A glutamine on one strand of the bacterial large ribosomal subunit protein bL21 marks the site studied here. It offers a binder both a side chain to lean against and backbone groups to hydrogen bond with.

Target sequence: MYAVAEIAGMQTQVSEGLRLRVPLLKGEAGAKVQFDKVLAIVDGADIRYGTPLLEGVSVEATIVLHGKGRKVICFKKKRRKGFVLKKGHRQNYTVLSVDKISA

The starting binder is a helical miniprotein of 88 residues: SKIKKAFDILFKFGEENEKLNSLITKFIILIIKILKDKENAKENLKKLIEVAKEIIKEAKKSGKSPKKIEELKIALKIIIEYVEKKIQ

Co-folded model of the target and the binder:
């Protein structure tokens, strides 16, 4: 059984037992969190979907850790006709462990 | 069933790679859109096929064996055909 849920503004697929990285959430490591914004459930051949969200469906997860994303250094180099510009950004994230999908 | 296996294969690819997770999520959301809005289904089906191509491209970049890539291609074809039947 698989779900498509909105977690911290990001739409992602989840299944029970999955570890995934999401945008930073509030809470301490070990804290339980629940996500009620579930767009679809795919269970075998059965696709259940909401308008736009399914009711009575939730995803329960546990915060494993918070982290900082790898910093990508911007290069200021001219190559051929222009600058090769690579944006450096650092995104804080939360690792979740999906405990249960209540459907 | 054949469609259940196809979805299982697809979602397993999404569990292994964050970029594949994102693309497969987009693929599923587009299926939902097609099933909900039959008037725009043909146009959205074209988009669905394009997302399937992106999924295969990303899976190849991730170093999956040719056998696994072929399995994924077959799974995506089965799912797209399933969606096409639902909108007829």
């Amino acid at each position: 059984m698989y779900a498509v849920a909105e977690i911290a503004g990001m739409q992602t697929q989840v299944s029970e037992g999955l570890r995934l990285r999401v945008p930073l959430l509030k809470g301490e490591a070990g804290a339980k969190v629940q996500f009620d914004k579930v767009l679809a459930i795919v269970d075998g051949a059965d696709i259940r979907y909401g308008t736009p969200l399914l009711e009575g469906v939730s995803v329960e997860a546990t915060i494993v850790l918070h982290g900082k994303g790898r910093k990508v250094i911007c290069f200021k180099k001219k190559r051929r006709k222009g600058f090769v510009l690579k944006k450096g950004h650092r995104q804080n994230y939360t690792v979740l462990s999906v405990d249960k999908i209540s459907a | 069933s054949k469609i259940k296996k196809a979805f299982d294969i697809l979602f397993k690819f999404g569990e292994e790679n964050e970029k594949l997770n994102s693309l497969i999520t987009k693929f599923i959301i587009l299926i939902i859109k097609i099933l909900k809005d039959k008037e725009n289904a043909k146009e959205n089906l074209k988009k669905l096929i394009e997302v399937a191509k992106e999924i295969i491209k990303e899976a190849k970049k991730s170093g999956k064996s040719p056998k696994k890539i072929e399995e994924l291609k077959i799974a995506l074809k089965i799912i797209i055909e399933y969606v096409e039947k639902k909108i007829q």

Binder helices 1 and 2 meet that glutamine, target Q13, and spread over a surface that includes the target's Y2, V4, V42, I47 and Y49. All structures and binding outcomes here are computed from modelled interfaces, not measured.

## Trial 1: L35Q

Binder L35, on helix 2, rests against target Y49. Per the model, L35Q probably lowers affinity for the target. The glutamine still reaches Y49, but a polar amide is likely a poorer partner for the aromatic ring than leucine's hydrocarbon. The starting design remains the running best.

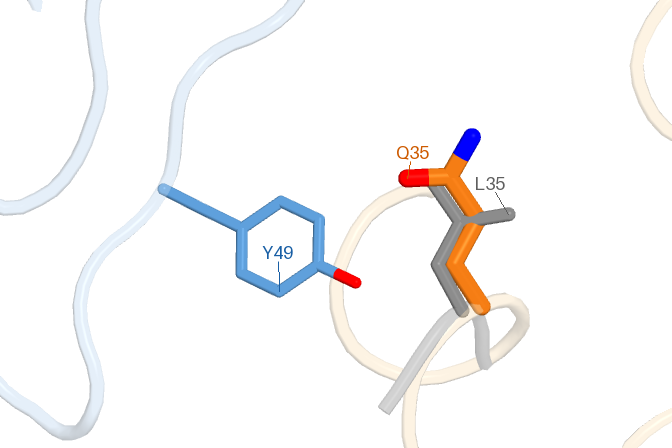
L35Q beside target Y49, with the old side chain gray, the new one orange and target residues blue. Dashes in these pictures mark polar contacts in a single prediction; the text goes by what most predictions agree on, which may be fewer bonds.

## Trial 2: E15S, E18I, N21Q, L35G

Binder E15 hydrogen bonds to target S15 and lies against L18, while binder E18 forms a salt bridge with target R21. Binder N21 hydrogen bonds to target T12 and the Q13 backbone, and L35 covers target Y49. The variant carrying E15S, E18I, N21Q and L35G should bind far less tightly than the running best. The model cannot place it reliably. Disturbing so many contacts together is a plausible cause, but no single mutation can be blamed.

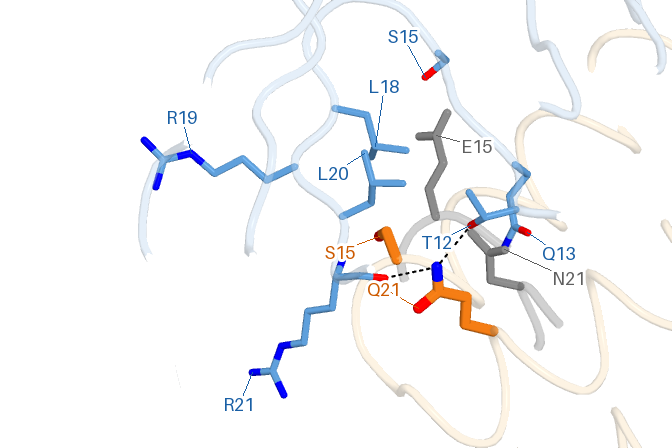
N21Q and E15S near target T12, Q13, S15, L18 and R21.

## Trial 3: I24V

Binder I24, on helix 2, only grazes target Q13. Computed against the running best, I24V is positive for binding and is carried forward. Valine, one carbon smaller, grazes Q13 just as lightly, so the contacts do not explain the gain.

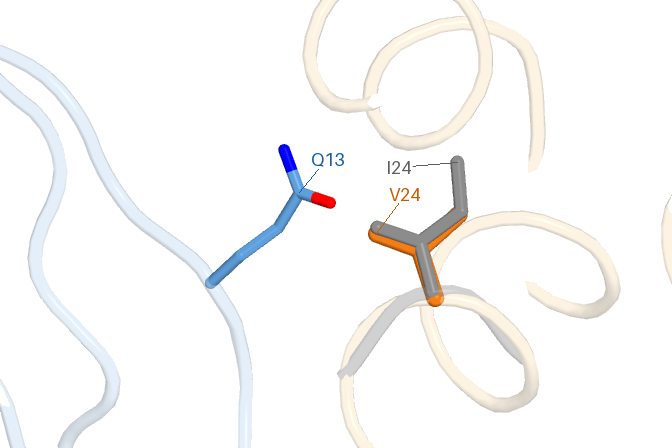
I24V next to target Q13.

## Trial 4: K4A

Binder K4, early in helix 1, lies against G44 in a target loop. The predicted effect of K4A is to stabilize the complex, and it joins the running best. Alanine keeps the G44 contact. A small, helix-favoring residue may fit this loop as well as lysine does, with no long, flexible chain to restrain.

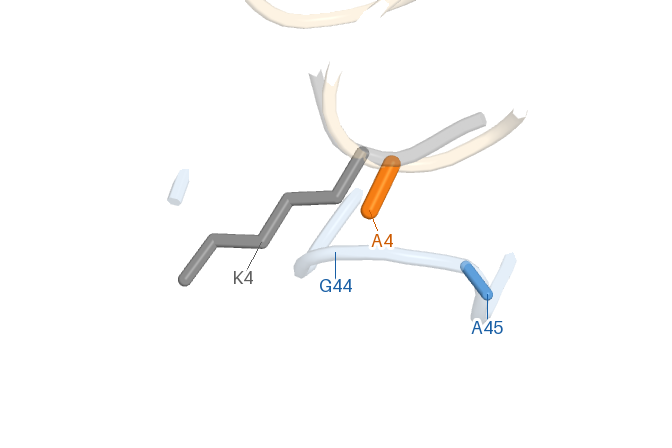
K4A beside target G44 and A45.

## Trial 5: K67R

The next change is K67R, at a helix 4 position with no lasting hold on the target. The expected outcome for binding is essentially no change. Arginine preserves the charge and also stays clear of the interface. The mutation is not kept.

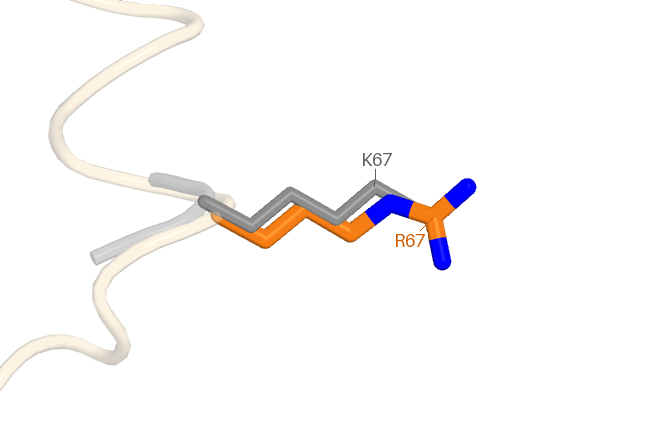
K67R, with no target residue close enough to be drawn.

## Trial 6: D8W, F11L, E15L, K36R

Binder D8 hydrogen bonds to target Y2, and F11 nestles among the target's Y2, Q13 and V42. Binder E15 bonds to target S15, while K36 lies along target Y49 and bonds to the G50 backbone. With D8W, F11L, E15L and K36R, predicted binding weakens sharply, and the set is dropped.

L11 keeps the same partners and L15 touches target Y2, Q13 and L18, but the hydrogen bonds from binder positions 8, 15 and 36 all disappear. The added hydrophobic contact apparently cannot make up for them.

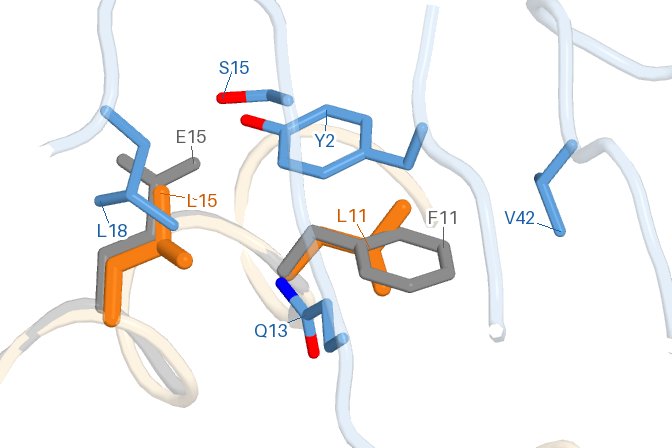
F11L and E15L among target Y2, Q13, S15, L18 and V42.

## Trial 7: K12F

Binder K12, on helix 1, brushes target Y2. Per the model, K12F probably reduces affinity, so lysine stays. The phenylalanine finds no consistent partner on the target, which suggests that it exposes a hydrophobic ring for nothing in return.

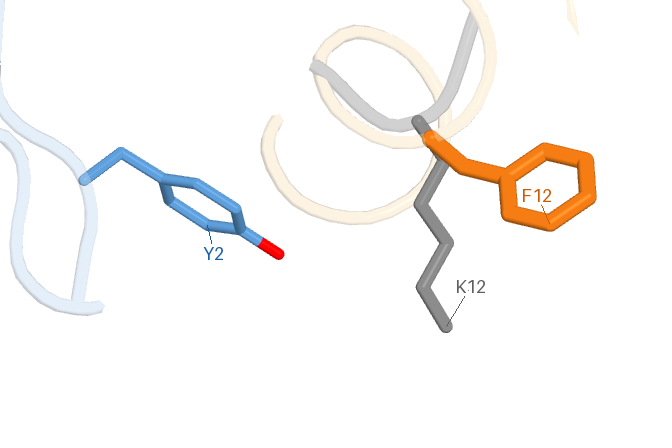
K12F near target Y2.

## Trial 8: S1R, K12I, G14E, I31M

Binder S1, K12, G14 and I31 make only glancing contact with target A45, Y2, Q13 and I47, respectively. The variant with S1R, K12I, G14E and I31M should bind much less tightly than the running best, and it is set aside.

M31 now settles against target I47, and binder F13 and V24 gain contacts. However, binder F11 loses its backbone hydrogen bond to target Q13, and E15 loses both S15 and L18. Helix 1 may have shifted, though which mutation would be responsible is unclear.

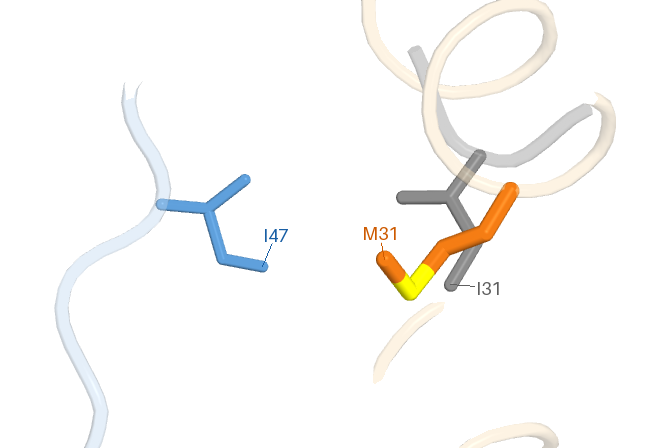
I31M beside target I47.

## Trial 9: E15I

Binder E15, which bonds to target S15 and leans on L18, now changes alone, to isoleucine. The computed outcome is strongly negative for binding, and glutamate is retained. Isoleucine still meets L18, but its side chain cannot hydrogen bond to S15. Losing the carboxylate is the likely cost.

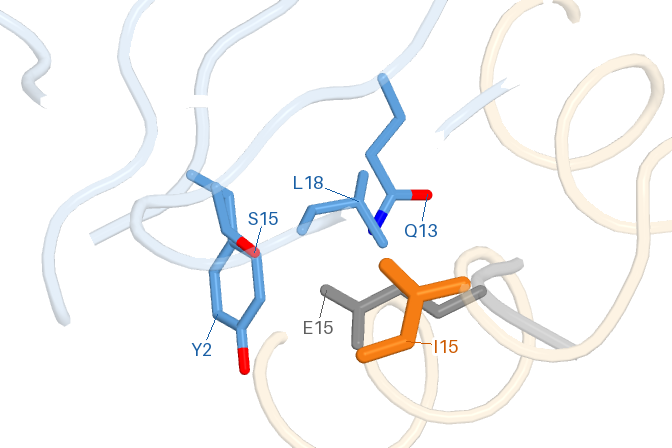
E15I among target Y2, Q13, S15 and L18.

## Trial 10: F13V, T25V, Y82H, E84R

Binder T25 sits against target Q11 and T12 and hydrogen bonds to the Q13 backbone. Binder Y82 skims target A45 and I47, while F13 and E84 have no regular partner. Together, F13V, T25V, Y82H and E84R are predicted to leave the complex about as stable as before, and they are not kept.

V25 touches target Q11, T12 and Q13 without the hydrogen bond. The binder also loses the E18 salt bridge and I29's contacts with target V4 and Q11. These interactions may be dispensable, or other effects may offset their loss.

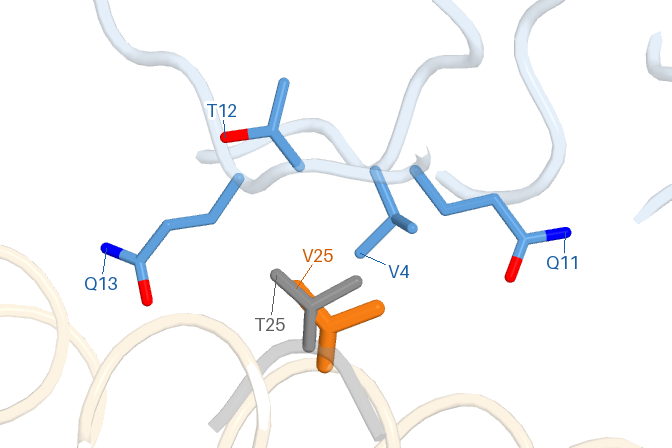
T25V beside target V4, Q11, T12 and Q13.

## Trial 11: E15K

E15K reverses the charge of the binder residue that pairs with target S15 and L18. The modelled outcome for binding is a steep decline, so the running best stands. Lysine keeps both the S15 hydrogen bond and the L18 contact, so the contacts alone do not explain this. Taken with E15I, the result suggests that the negative charge or shape of glutamate matters.

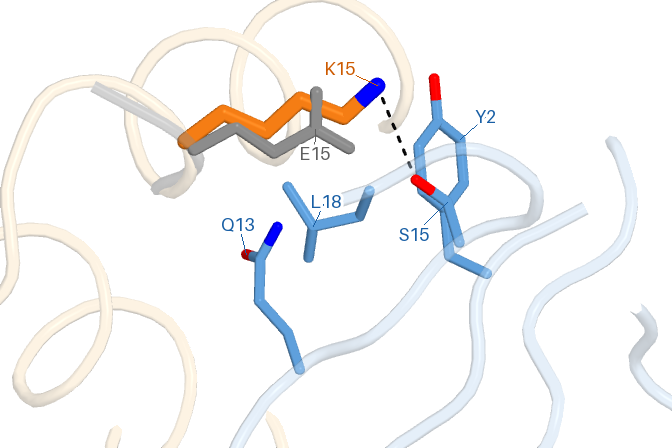
E15K among target Y2, Q13, S15 and L18.

## Trial 12: F11L

Binder F11 fills the space between target Y2, Q13 and V42, and its backbone hydrogen bonds to Q13. With F11L alone, predicted binding weakens, and phenylalanine stays. Leucine retains Y2, V42 and the hydrogen bond but no longer rests against Q13. Elsewhere, binder A4 gains target A45 and I32 loses A40. The broad aromatic ring probably fills this space more completely.

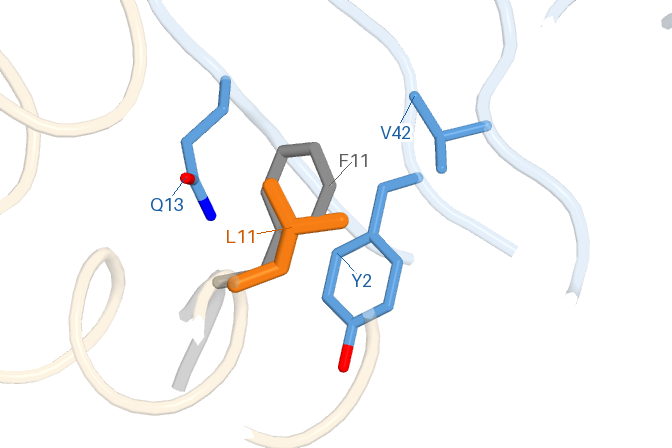
F11L among target Y2, Q13 and V42.

## Trial 13: K2R, I3V, N21M, S62E

In the running best, binder I3 touches target A45 and N21 hydrogen bonds to target T12, while K2 and S62 make no persistent contact. Per the model, K2R, I3V, N21M and S62E together probably boost affinity, and all four are carried forward.

V3 keeps A45, and R2 and E62 remain off the interface. M21 gives up the hydrogen bond and lies against target Q13 and L20. A flexible nonpolar chain reaching that leucine is a plausible source of the gain, though this trial does not isolate it.

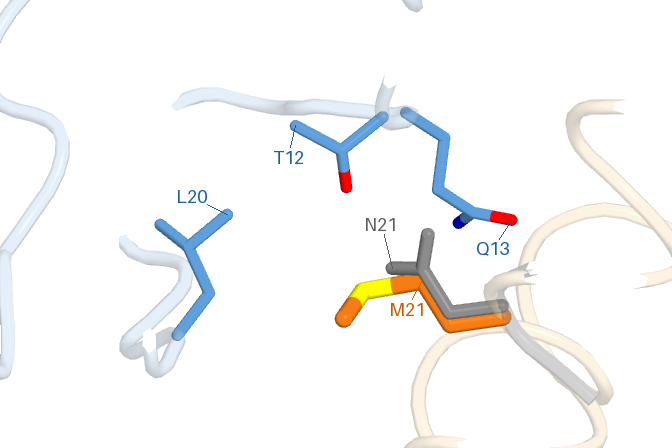
N21M near target T12, Q13 and L20.

## Trial 14: F7Y, V24P, I28R, I32G

Binder F7 covers target V42 and I47, V24 grazes Q13, I28 meets V4, and I32 spans A40 and Y49. The variant with F7Y, V24P, I28R and I32G should bind far more weakly than the running best, and it is discarded.

No dependable binding geometry emerges. Proline and glycine tend to destabilize helices, and arginine brings charge to a nonpolar patch. Any of these could contribute, and F7Y cannot be judged separately.

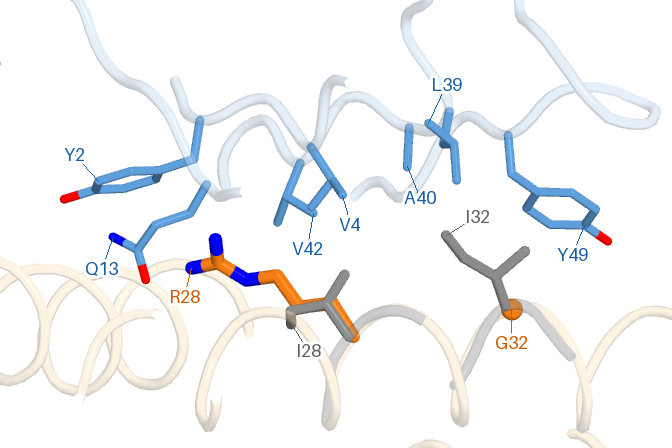
I28R and I32G near target V4, A40 and Y49, with the variant laid onto the earlier design's pose.

## Trial 15: M21H

Binder M21 rests against target Q13 and L20. Computed against the running best, M21H is strongly negative for binding, so methionine stays. Histidine touches Q13 and bonds to its backbone but loses L20. Binder V24 gains closer contact with Q13, while E18 no longer lies against target R21, nor T25 against Q11. The rigid, polar ring seems to fit less well, despite its hydrogen bond.

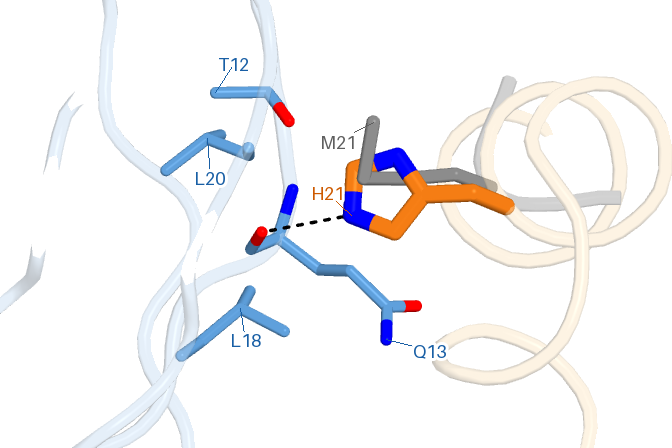
M21H near target T12, Q13, L18 and L20.

## Trial 16: I69V

Binder I69, on helix 4, does not regularly engage the target. I69V is predicted to leave the complex essentially unchanged and is not adopted. Valine also stays off the interface, which probably explains why it matters so little.

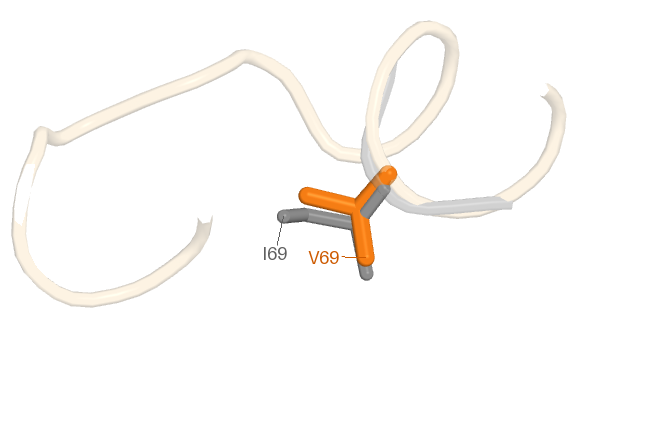
I69V, with no target residue near enough to be drawn.

## What this target wants

The overall best design comes from trial 13 and carries K2R, I3V, K4A, N21M, I24V and S62E. It is predicted to bind far better than the start, with a confidently modelled interface.

Final sequence: SRVAKAFDILFKFGEENEKLMSLVTKFIILIIKILKDKENAKENLKKLIEVAKEIIKEAKKEGKSPKKIEELKIALKIIIEYVEKKIQ

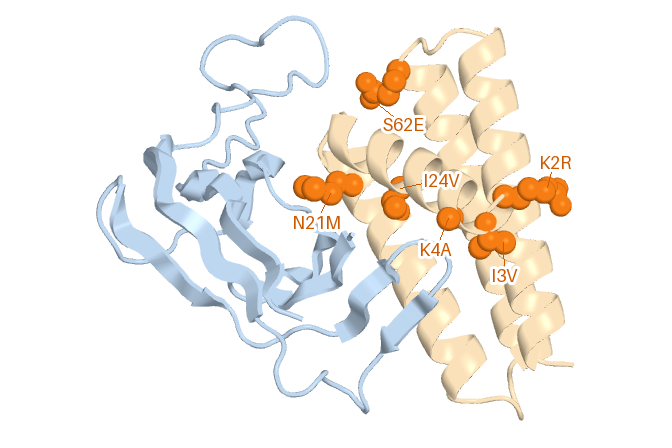
The final complex, with the target pale blue, the binder pale orange and side chains that differ from the start as orange spheres.

On binder helix 1, the predictions favor a small residue at position 4 beside target G44, phenylalanine at 11 among target Y2, Q13 and V42, and glutamate at 15 facing target S15. On helix 2, they favor methionine over histidine at 21, reaching target L20, valine over isoleucine at 24, and leucine at 35 against target Y49.

Binder F7, I28 and I32 cover the nonpolar surface between these points, and D8 and K36 add hydrogen bonds, although none is tested alone.

The predictions disfavor removing or reversing the charge at binder position 15, shrinking F11, making position 35 polar and placing an unpartnered aromatic ring at 12. Proline, glycine and charge along the nonpolar face of helix 2 are also suspect. Conservative changes away from the interface appear to offer little.